# Fitting a nanobody to a Mycoplasma acetyltransferase

How can one binder satisfy a surface where greasy side chains lie among both acids and bases? Covering nonpolar groups is generally favorable, but covering a charge is costly unless it finds a partner. This site on the ribosomal-protein-alanine acetyltransferase of an unclassified Mycoplasma poses that problem across its strands and loops. The structures and binding effects described here, however plausible, are computed predictions and have not been measured.

Target sequence: MIKEIAKEKVINIFNIDEIDSPFRKYFCYEEEDILGYFCIDIIYEKIELVNIFVKNEYRNRKIGTFMLKYLIDFARNNNIYNITLEVDENNIYAIKLYEKCGFIKKAIRKNYYNNSDGILMELII

Starting nanobody: QVQLVESGGGLVQAGGSLRLSCAASGFTYRIYIMAWYRQAPGKEREWVAAIIVRGGIIKYADSVKGRFTISRDNAKNTVYLQMNSLKPEDTAVYYCYVQGWGKYWGQGTQVTVSA

The predicted pose of the binder on its target:
């Protein structure tokens, strides 16, 4: 089940280091335990996907796909025009997940990450 | 090339005021958010005030409500932070933040509030 949760609970479970925002919302994927989370910033008709993470031992169970499809449905139901994100070019797992869900590479920021480029991706709803 | 240039920091006594400015240039896409963050020594960077450019929605951290005012000059892509009734705990490096296509940070400007 996917549901919104408090930032403090995400920090306690996943030890996150994202800089906070007044527009931020956190969501989790929960079975018996919380197995993954994602966080977004909502700005009128635009969503920024800030992070998405699945515990390593639970990868290849389509949890990331579930969370991303939930976000896309959330966006449709809330009159969102687009979802954008930034991803490390070396994060092949995440890039494949985003492309499978319809995100398109739109721009490259050279050396945005330590020793690698950042890729800006977009899904228009 | 995107540039964010902060100014207006300095040393001030408690109860005093400062006005920070951040000029944003080099953006080829819409700017969605302009904001101020701060980072005190040994602490995490925290948001202080933010403005959603479209519609002009403004948010403040509880610790600064009633004392700080964020505003922007639409014609110049410049955001301001008017800081009144300053307290020693407001001492920090203040960072300009702009979100458009991508997230951008300024270099920071030091604000020091003496007792």
């Amino acid at each position: 089940m996917i549901k919104e949760i408090a930032k403090e609970k995400v920090i306690n479970i996943f030890n996150i280091d994202e800089i906070d925002s007044p527009f931020r919302k956190y969501f989790c994927y929960e079975e018996e335990d919380i197995l993954g989370y994602f966080c977004i910033d909502i700005i009128y008709e635009k969503i920024e996907l800030v992070n998405i993470f699945v515990k390593n031992e639970y990868r290849n169970r389509k949890i990331g796909t579930f969370m991303l499809k939930y976000l896309i449905d959330f966006a449709r139901n809330n009159n969102i025009y687009n979802i954008t994100l930034e991803v490390d070019e070396n994060n092949i797992y995440a890039i494949k997940l985003y492309e499978k869900c319809g995100f398109i590479k739109k721009a490259i920021r050279k050396n945005y990450y330590n020793n690698s480029d950042g890729i800006l991706m977009e899904l228009i709803i | 090339q995107v540039q964010l240039v902060e100014s207006g920091g300095g040393l001030v006594q408690a109860g005093g005021s400062l006005r920070l400015s951040c000029a944003a240039s080099g953006f080829t896409y819409r700017i969605y958010i302009m904001a101020w963050y701060r980072q005190a020594p040994g602490k995490e960077r925290e948001w202080v005030a933010a403005i959603i450019v479209r519609g002009g929605i403004i948010k403040y951290a509880d610790s600064v409500k009633g004392r700080f005012t964020i505003s922007r000059d639409n014609a110049k892509n410049t955001v301001y932070l008017q800081m009144n009734s300053l307290k020693p705990e407001d001492t920090a490096v203040y960072y300009c933040y702009v979100q458009g296509w991508g997230k951008y940070w300024g270099q920071g400007t030091q604000v020091t509030v003496s007792a």

Residues are numbered sequentially along each chain, without an antibody numbering scheme. At the start, the binder's framework and CDR2 cover the target loop from Ile19 to Phe23, CDR1 and CDR2 meet the stretch from Ile43 to Lys46, and CDR3 reaches across the strands. Each trial changes the template, meaning the best design so far.

## The CDR2 edge and the CDR3 loop

Q: If we make R54Y, do we lose affinity?

A: No, predicted affinity is about the same, and the template stays. In CDR2, Arg54 packs against target Tyr44, hydrogen-bonds to it through the backbone and forms a salt bridge with target Glu45. Tyrosine keeps the Tyr44 contacts and gives up the bridge, which therefore seems dispensable.

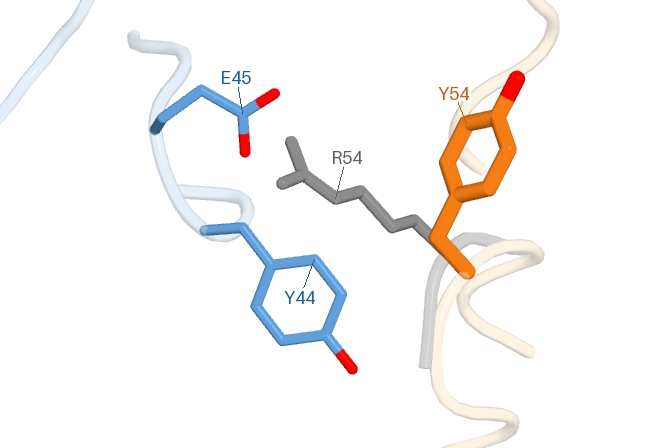
R54Y beside target Tyr44 and Glu45, with the old side chain gray, the new one orange and target residues blue. Here and below, any dashes link polar atoms that lie close in one sampled model; the description keeps to bonds found in a majority of the models.

Q: What happens to binding in the Y104E variant?

A: It likely goes down. Tyr104 in CDR3 lies against target Arg109, and glutamate replaces that packing with a salt bridge. A ring against arginine may be worth more here than a charge pair that must compete with water.

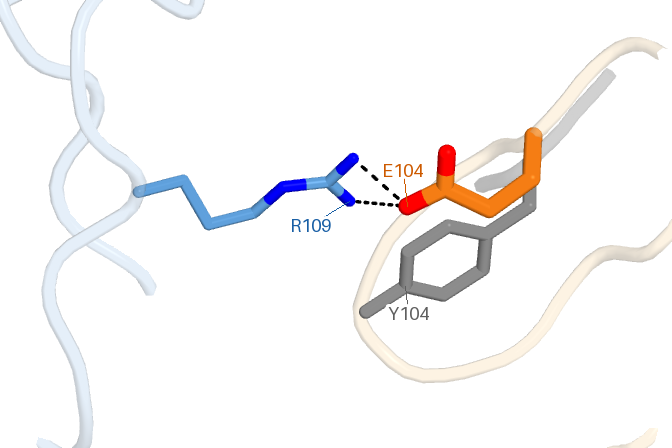
Y104E beside target Arg109.

Q: Does W101F compromise recognition of the target?

A: No, predicted recognition improves, and this becomes the template. Trp101 in CDR3 rests on target Lys106 and Glu122. Phenylalanine keeps those contacts and also reaches Thr84 and Leu120, suggesting that the smaller ring settles more fully into this patch.

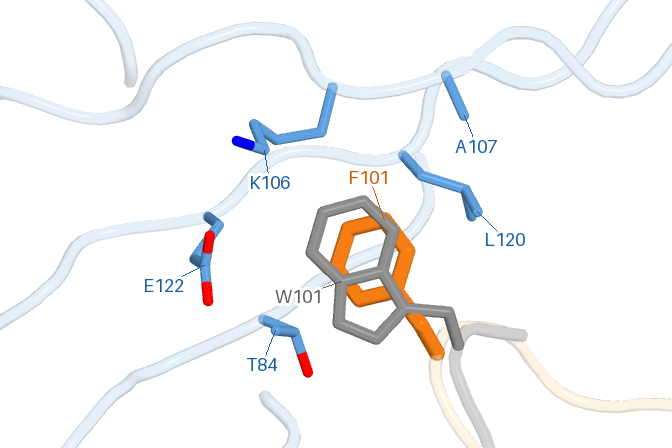
W101F among target Thr84, Lys106, Ala107, Leu120 and Glu122.

Q: Hypothetically, would G102Y make this binder worse or better?

A: Worse, by prediction. Gly102 in CDR3 only grazes target Glu86, Arg109 and Leu120. Tyrosine packs against Ala107, Arg109 and Leu120, but binder Phe101 loses target Thr84, and binder Lys103 loses its backbone hydrogen bond to target Glu86. The added bulk apparently displaces its neighbors.

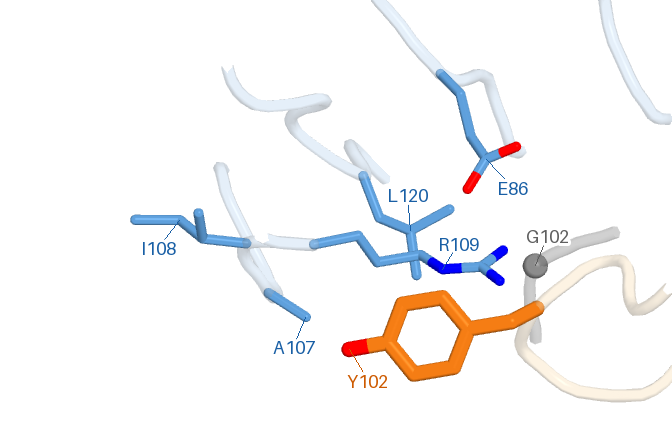
G102Y near target Glu86, Ala107, Ile108, Arg109 and Leu120.

## The Tyr44 loop and the acidic patch

Q: How does R54Y fare against the template that now carries Phe101?

A: About equally in the prediction, so it is not kept. This time tyrosine only brushes target Tyr44, losing the backbone hydrogen bond as well as the Glu45 salt bridge. Position 54 seems to contribute little.

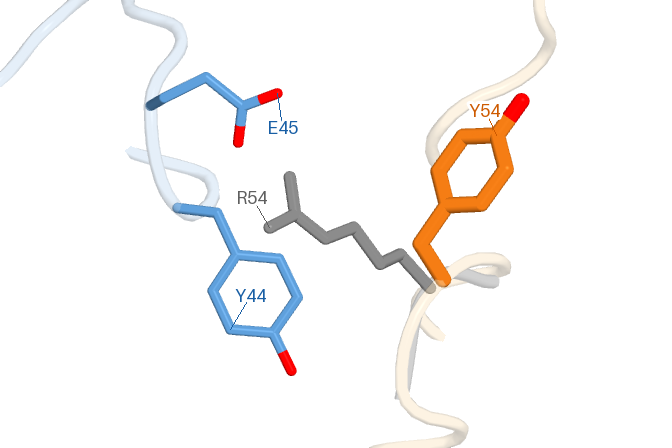
R54Y near target Tyr44 and Glu45.

Q: If we make G55A, do we lose affinity?

A: No, we are predicted to gain it, and Ala55 joins the template. Glycine at this CDR2 position hardly reaches target Tyr44, whereas alanine's methyl group packs against it. Binder Ile52 also gains packing on target Ile43, and binder Gln99 a hydrogen bond to target Glu48. The methyl may fill a small gap and help seat the binder.

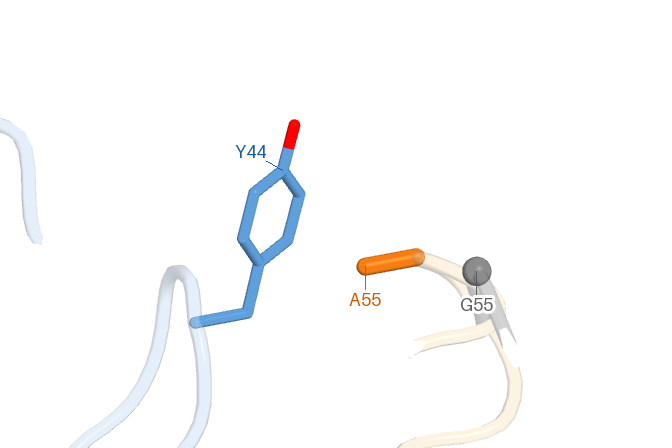
G55A beside target Tyr44.

Q: What happens to binding in the K103H variant?

A: It likely falls sharply. Lys103 in CDR3 forms salt bridges with target Glu48 and Glu86. Histidine keeps the backbone hydrogen bonds to Glu86 and Arg109 and hydrogen-bonds to Glu48, but the bridges vanish. Binder Gln99 also trades its bond to Glu48 for packing on target Ile43. A shorter, mostly neutral side chain probably leaves these acids poorly compensated.

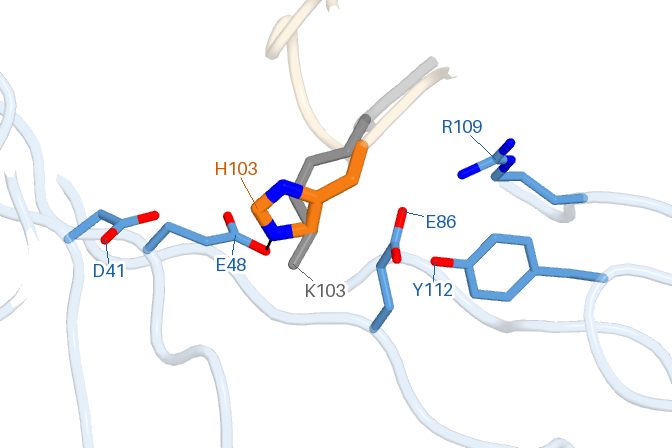
K103H among target Asp41, Glu48, Glu86, Arg109 and Tyr112.

## Across the binding loops

Q: Does Y29F compromise recognition of the target?

A: Yes, predicted recognition suffers. Tyr29 in CDR1 only skims target Lys106, and phenylalanine makes no lasting contact. Elsewhere, binder Ile52 shifts from target Ile43 to Tyr44, Gln99 loses its bond to target Glu48, and Lys103 its bridge to target Glu86. The local contacts do not explain why removing a hydroxyl reaches so far.

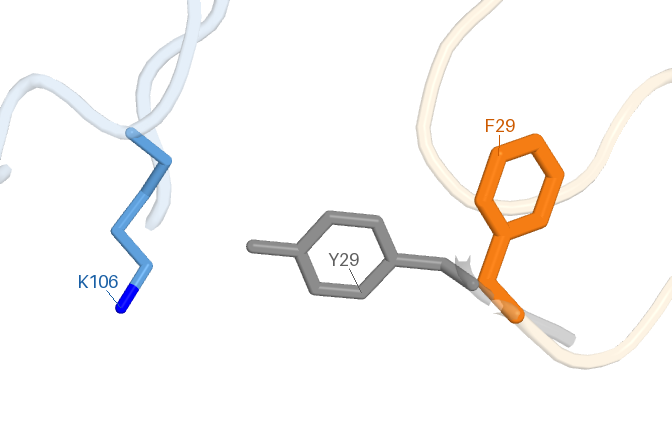
Y29F near target Lys106.

Q: Would R30V+I57T+F101N make this binder worse or better?

A: Far worse in the prediction, with no reliable binding arrangement. In the template, Arg30 (CDR1) and Ile57 (CDR2) only graze target Glu45 and Tyr44, respectively, while Phe101 is well packed. Losing that ring is a reasonable suspect, but the changes cannot be separated.

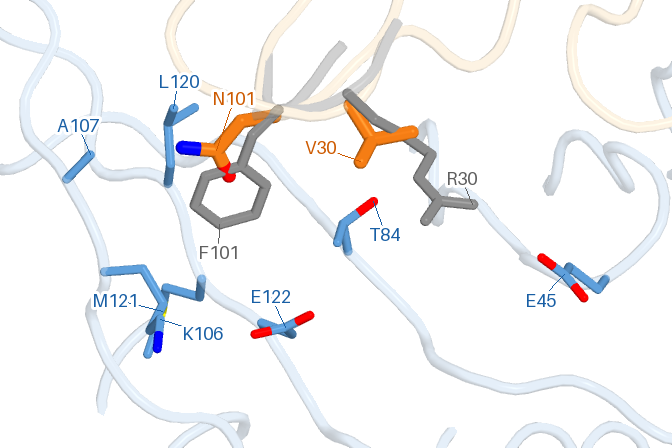
F101N and R30V, laid onto the earlier design's pose, with target Glu45, Thr84, Lys106, Leu120 and Glu122 among the residues drawn.

Q: How does K59M fare against the template?

A: It is predicted to fare worse. At this CDR2 position, lysine and methionine both lie against target Pro22 and Phe23, so the direct contacts offer no explanation. The losses are elsewhere: binder Trp47 leaves target Ser21, Ile52 leaves target Ile43, and Gln99 no longer bonds to target Glu48.

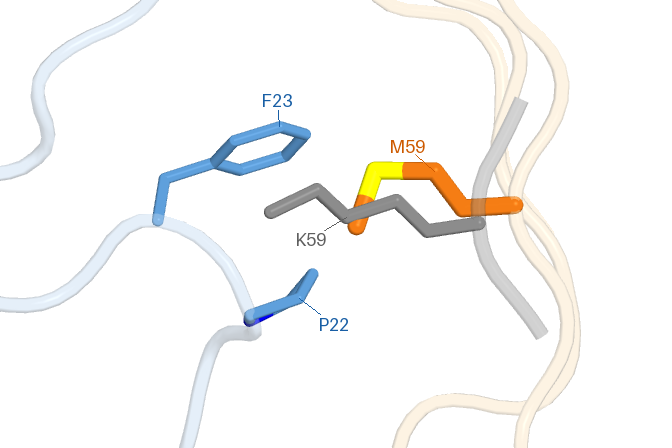
K59M beside target Pro22 and Phe23.

Q: If we make A55Y, do we lose affinity?

A: Yes, predicted affinity falls. Tyrosine still packs on target Tyr44 and adds a hydrogen bond to Glu45. Binder Ile52 and Ile57 also meet Tyr44, but Ile52 leaves target Ile43 and Gln99 loses its bond to target Glu48. The large ring seems to undo the seating that alanine favors.

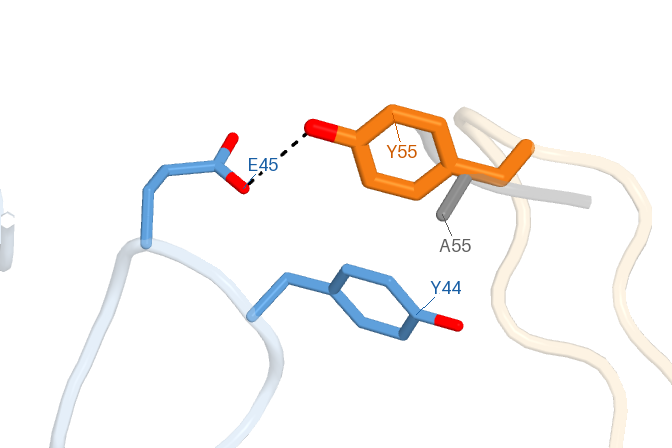
A55Y beside target Tyr44 and Glu45.

Q: What happens to binding in the Y32F+F101R+K103F variant?

A: It likely drops steeply, and no dependable placement emerges. Tyr32 in CDR1, which rests on target Lys46, loses its hydroxyl. Meanwhile, a charge replaces the packed ring at 101, and a ring replaces the paired charge at 103. Either CDR3 change could be costly, though neither is isolated.

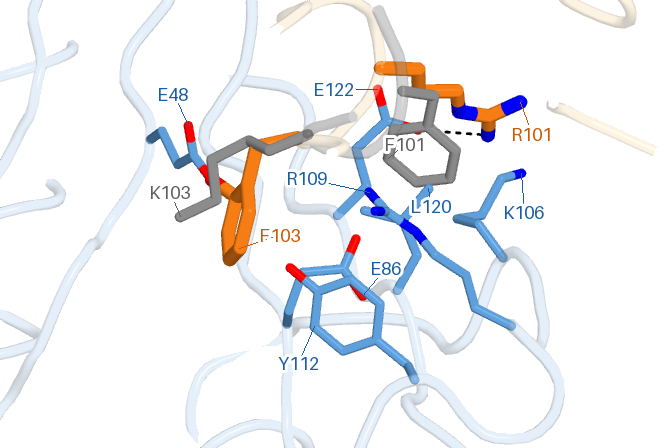
K103F and F101R with target Glu48, Glu86, Lys106, Arg109, Tyr112, Leu120 and Glu122.

Q: Does Y32E+Q99F+K103D compromise recognition of the target?

A: Yes, severely in the prediction, and the binder's placement is again uncertain. Phenylalanine cannot make the hydrogen bond from Gln99 in CDR3 to target Glu48, and Asp103 would bring a negative charge toward Glu48 and Glu86. Repulsion is plausible, but the share of each change, including Glu32, is unknown.

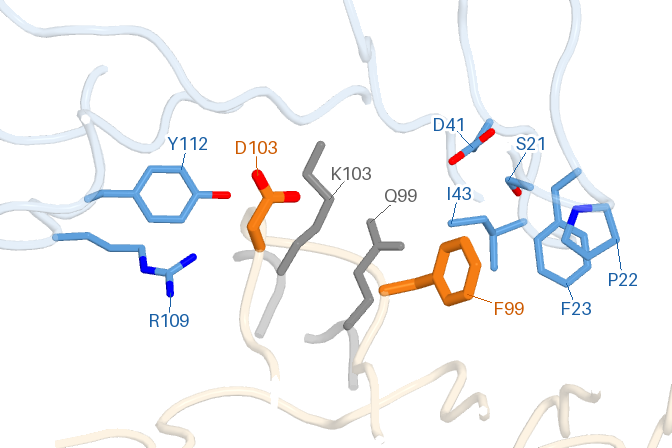
K103D and Q99F, laid onto the earlier design's pose, with target Phe23, Asp41, Ile43, Arg109 and Tyr112 among the residues drawn.

Q: Hypothetically, would R30P+Y32E+K103H make this binder worse or better?

A: It is predicted to be far worse. Pro30 grazes target Lys46, while Glu32 packs on Ile43 and Lys46 and forms a salt bridge with the latter. His103 keeps only its backbone bonds, and among other shifts, binder Phe101 loses target Glu122. K103H is very damaging alone, so this result says little about the CDR1 changes.

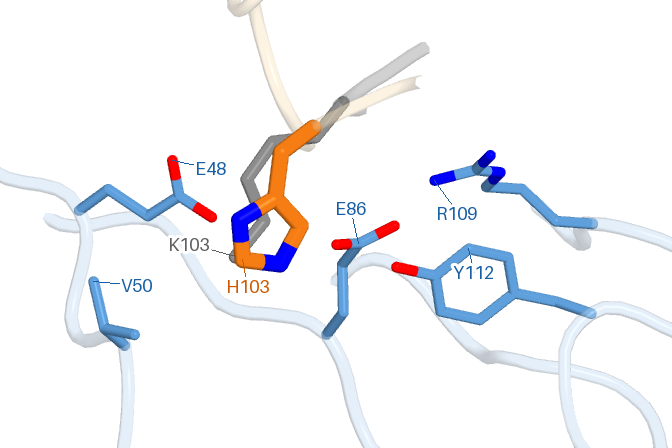
K103H among target Glu48, Val50, Glu86, Arg109 and Tyr112.

## The strand surface and its surroundings

Q: How does F101V fare against the template?

A: Far worse, by prediction. Valine keeps target Leu120 but loses Thr84, Lys106 and Glu122, and binder Gln99 loses its bond to target Glu48. Being nonpolar is apparently insufficient without the reach of a ring.

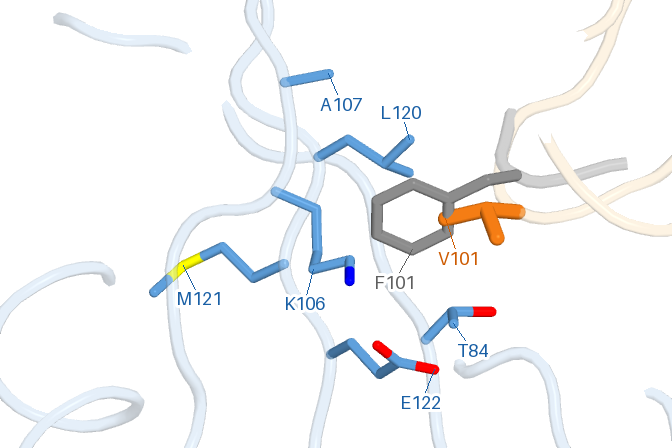
F101V among target Thr84, Lys106, Ala107, Leu120, Met121 and Glu122.

Q: If we make F101Y, do we lose affinity?

A: Yes, predicted affinity falls a long way. Tyrosine keeps all of phenylalanine's packing and adds a hydrogen bond to target Glu122, so the contacts do not account for the loss. Perhaps the hydroxyl is crowded or costly to strip of water.

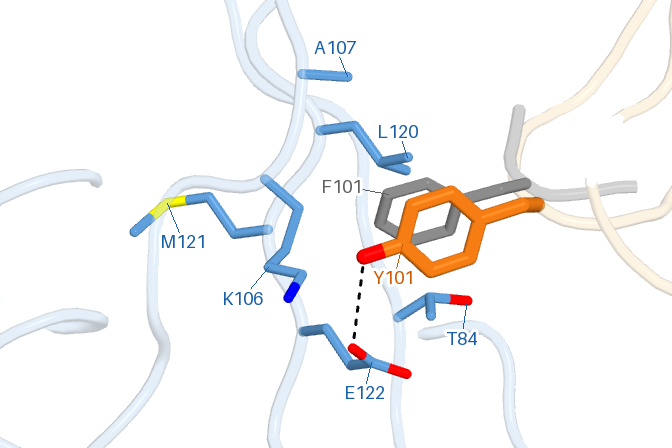
F101Y among target Thr84, Lys106, Ala107, Leu120, Met121 and Glu122.

Q: What happens to binding in the Y32D+Q99Y+G100S variant?

A: It likely goes up, and all three changes enter the template. Asp32 keeps the packing on target Lys46 and adds a salt bridge. Tyr99 exchanges glutamine's bond to target Glu48 for packing on Ile43 and Glu48 and a hydrogen bond to Thr84. Ser100 in CDR3, like the glycine it replaces, has no stable contact. Binder Trp47 gains target Asp20 and Arg54 gains target Tyr44, although Arg30 now sits near the like charge of target Lys46. No single change can be credited.

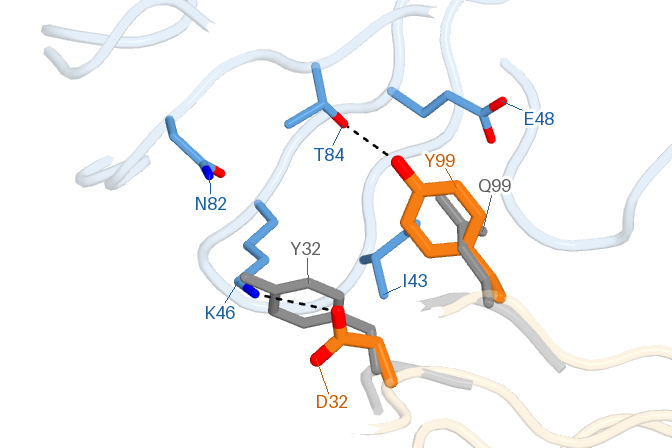
Q99Y and Y32D among target Ile43, Lys46, Glu48, Asn82 and Thr84.

Q: Does I58T compromise recognition of the target?

A: Yes, modelled recognition declines. Neither side chain at this CDR2 position holds a contact with the target. Binder Trp47 nevertheless loses target Asp20, and Ile52 moves from target Ile43 to Tyr44. Ile58 may support the loop from within the nanobody.

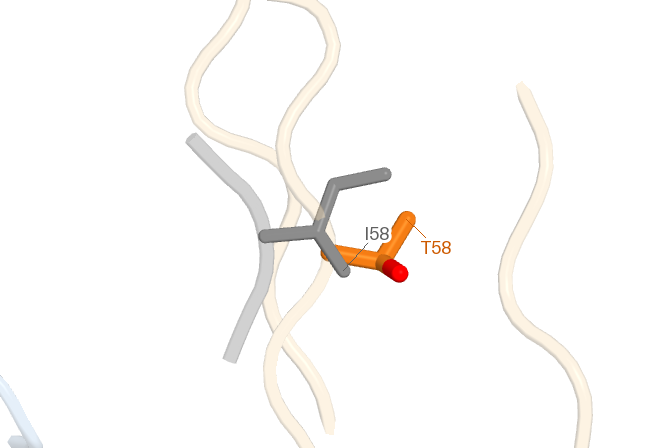
I58T, with no target residue close enough to be drawn.

Q: Would G102A make this binder worse or better?

A: Far worse, according to the prediction. Where glycine only skims the strands, the methyl packs on target Leu120, but binder Trp47 loses target Asp20 and Ile52 loses target Ile43. Since tyrosine also hurts here, the loop may need glycine's small size or backbone freedom.

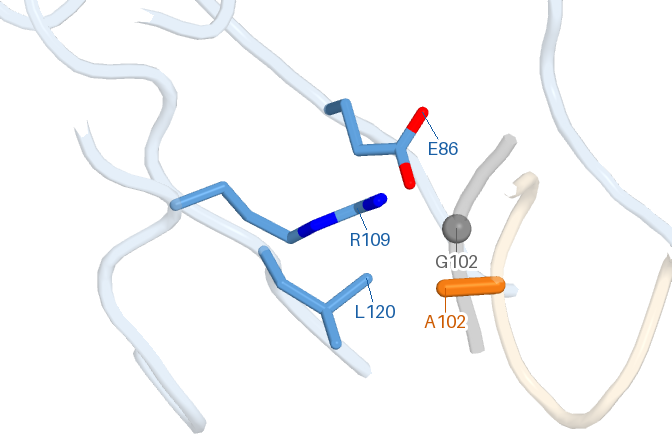
G102A near target Glu86, Arg109 and Leu120.

## The whole interface

The best design carries Y32D+G55A+Q99Y+G100S+W101F. It is predicted to bind far better than the start, and its interface is modelled with confidence.

Final nanobody: QVQLVESGGGLVQAGGSLRLSCAASGFTYRIDIMAWYRQAPGKEREWVAAIIVRAGIIKYADSVKGRFTISRDNAKNTVYLQMNSLKPEDTAVYYCYVYSFGKYWGQGTQVTVSA

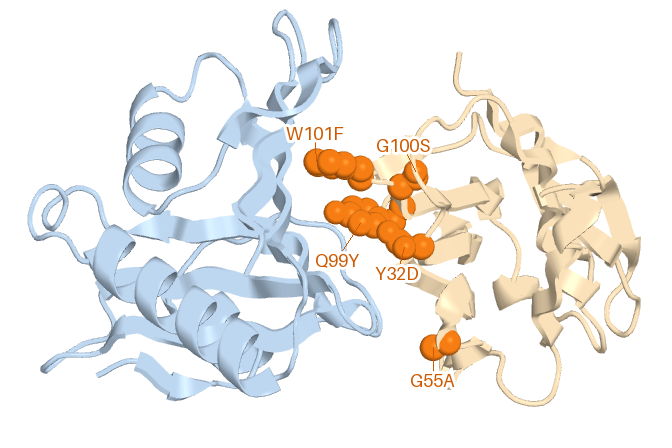
The final complex, with the target pale blue, the binder pale orange and the side chains that differ from the start shown as orange spheres.

The predictions favor a precise CDR3. It has phenylalanine at 101 against target Thr84, Lys106, Leu120 and Glu122, glycine at 102, lysine at 103 between target Glu48 and Glu86, and tyrosine at 104 against target Arg109. They also favor a small alanine at binder position 55 against target Tyr44. Binder Asp32, paired with target Lys46, and Tyr99, lying over target Ile43 and Glu48, are favored as a group with Ser100.

Binder Ile33, Ala50, Ile52 and Lys59 cover target Phe23, while framework Tyr37, Trp47 and Trp105 meet the rest of that loop. Of these, only Lys59 is varied, and it is preferred to methionine. Position 54 accepts arginine or tyrosine.

The predictions argue against a side chain at 102, losing the positive charge at 103, an acid at 104, valine or tyrosine at 101, and a large ring at 55. They also favor leaving Tyr29 and Ile58 alone, despite their having little or no contact with the target. On this surface, an added contact is often not worth disturbing those already in place.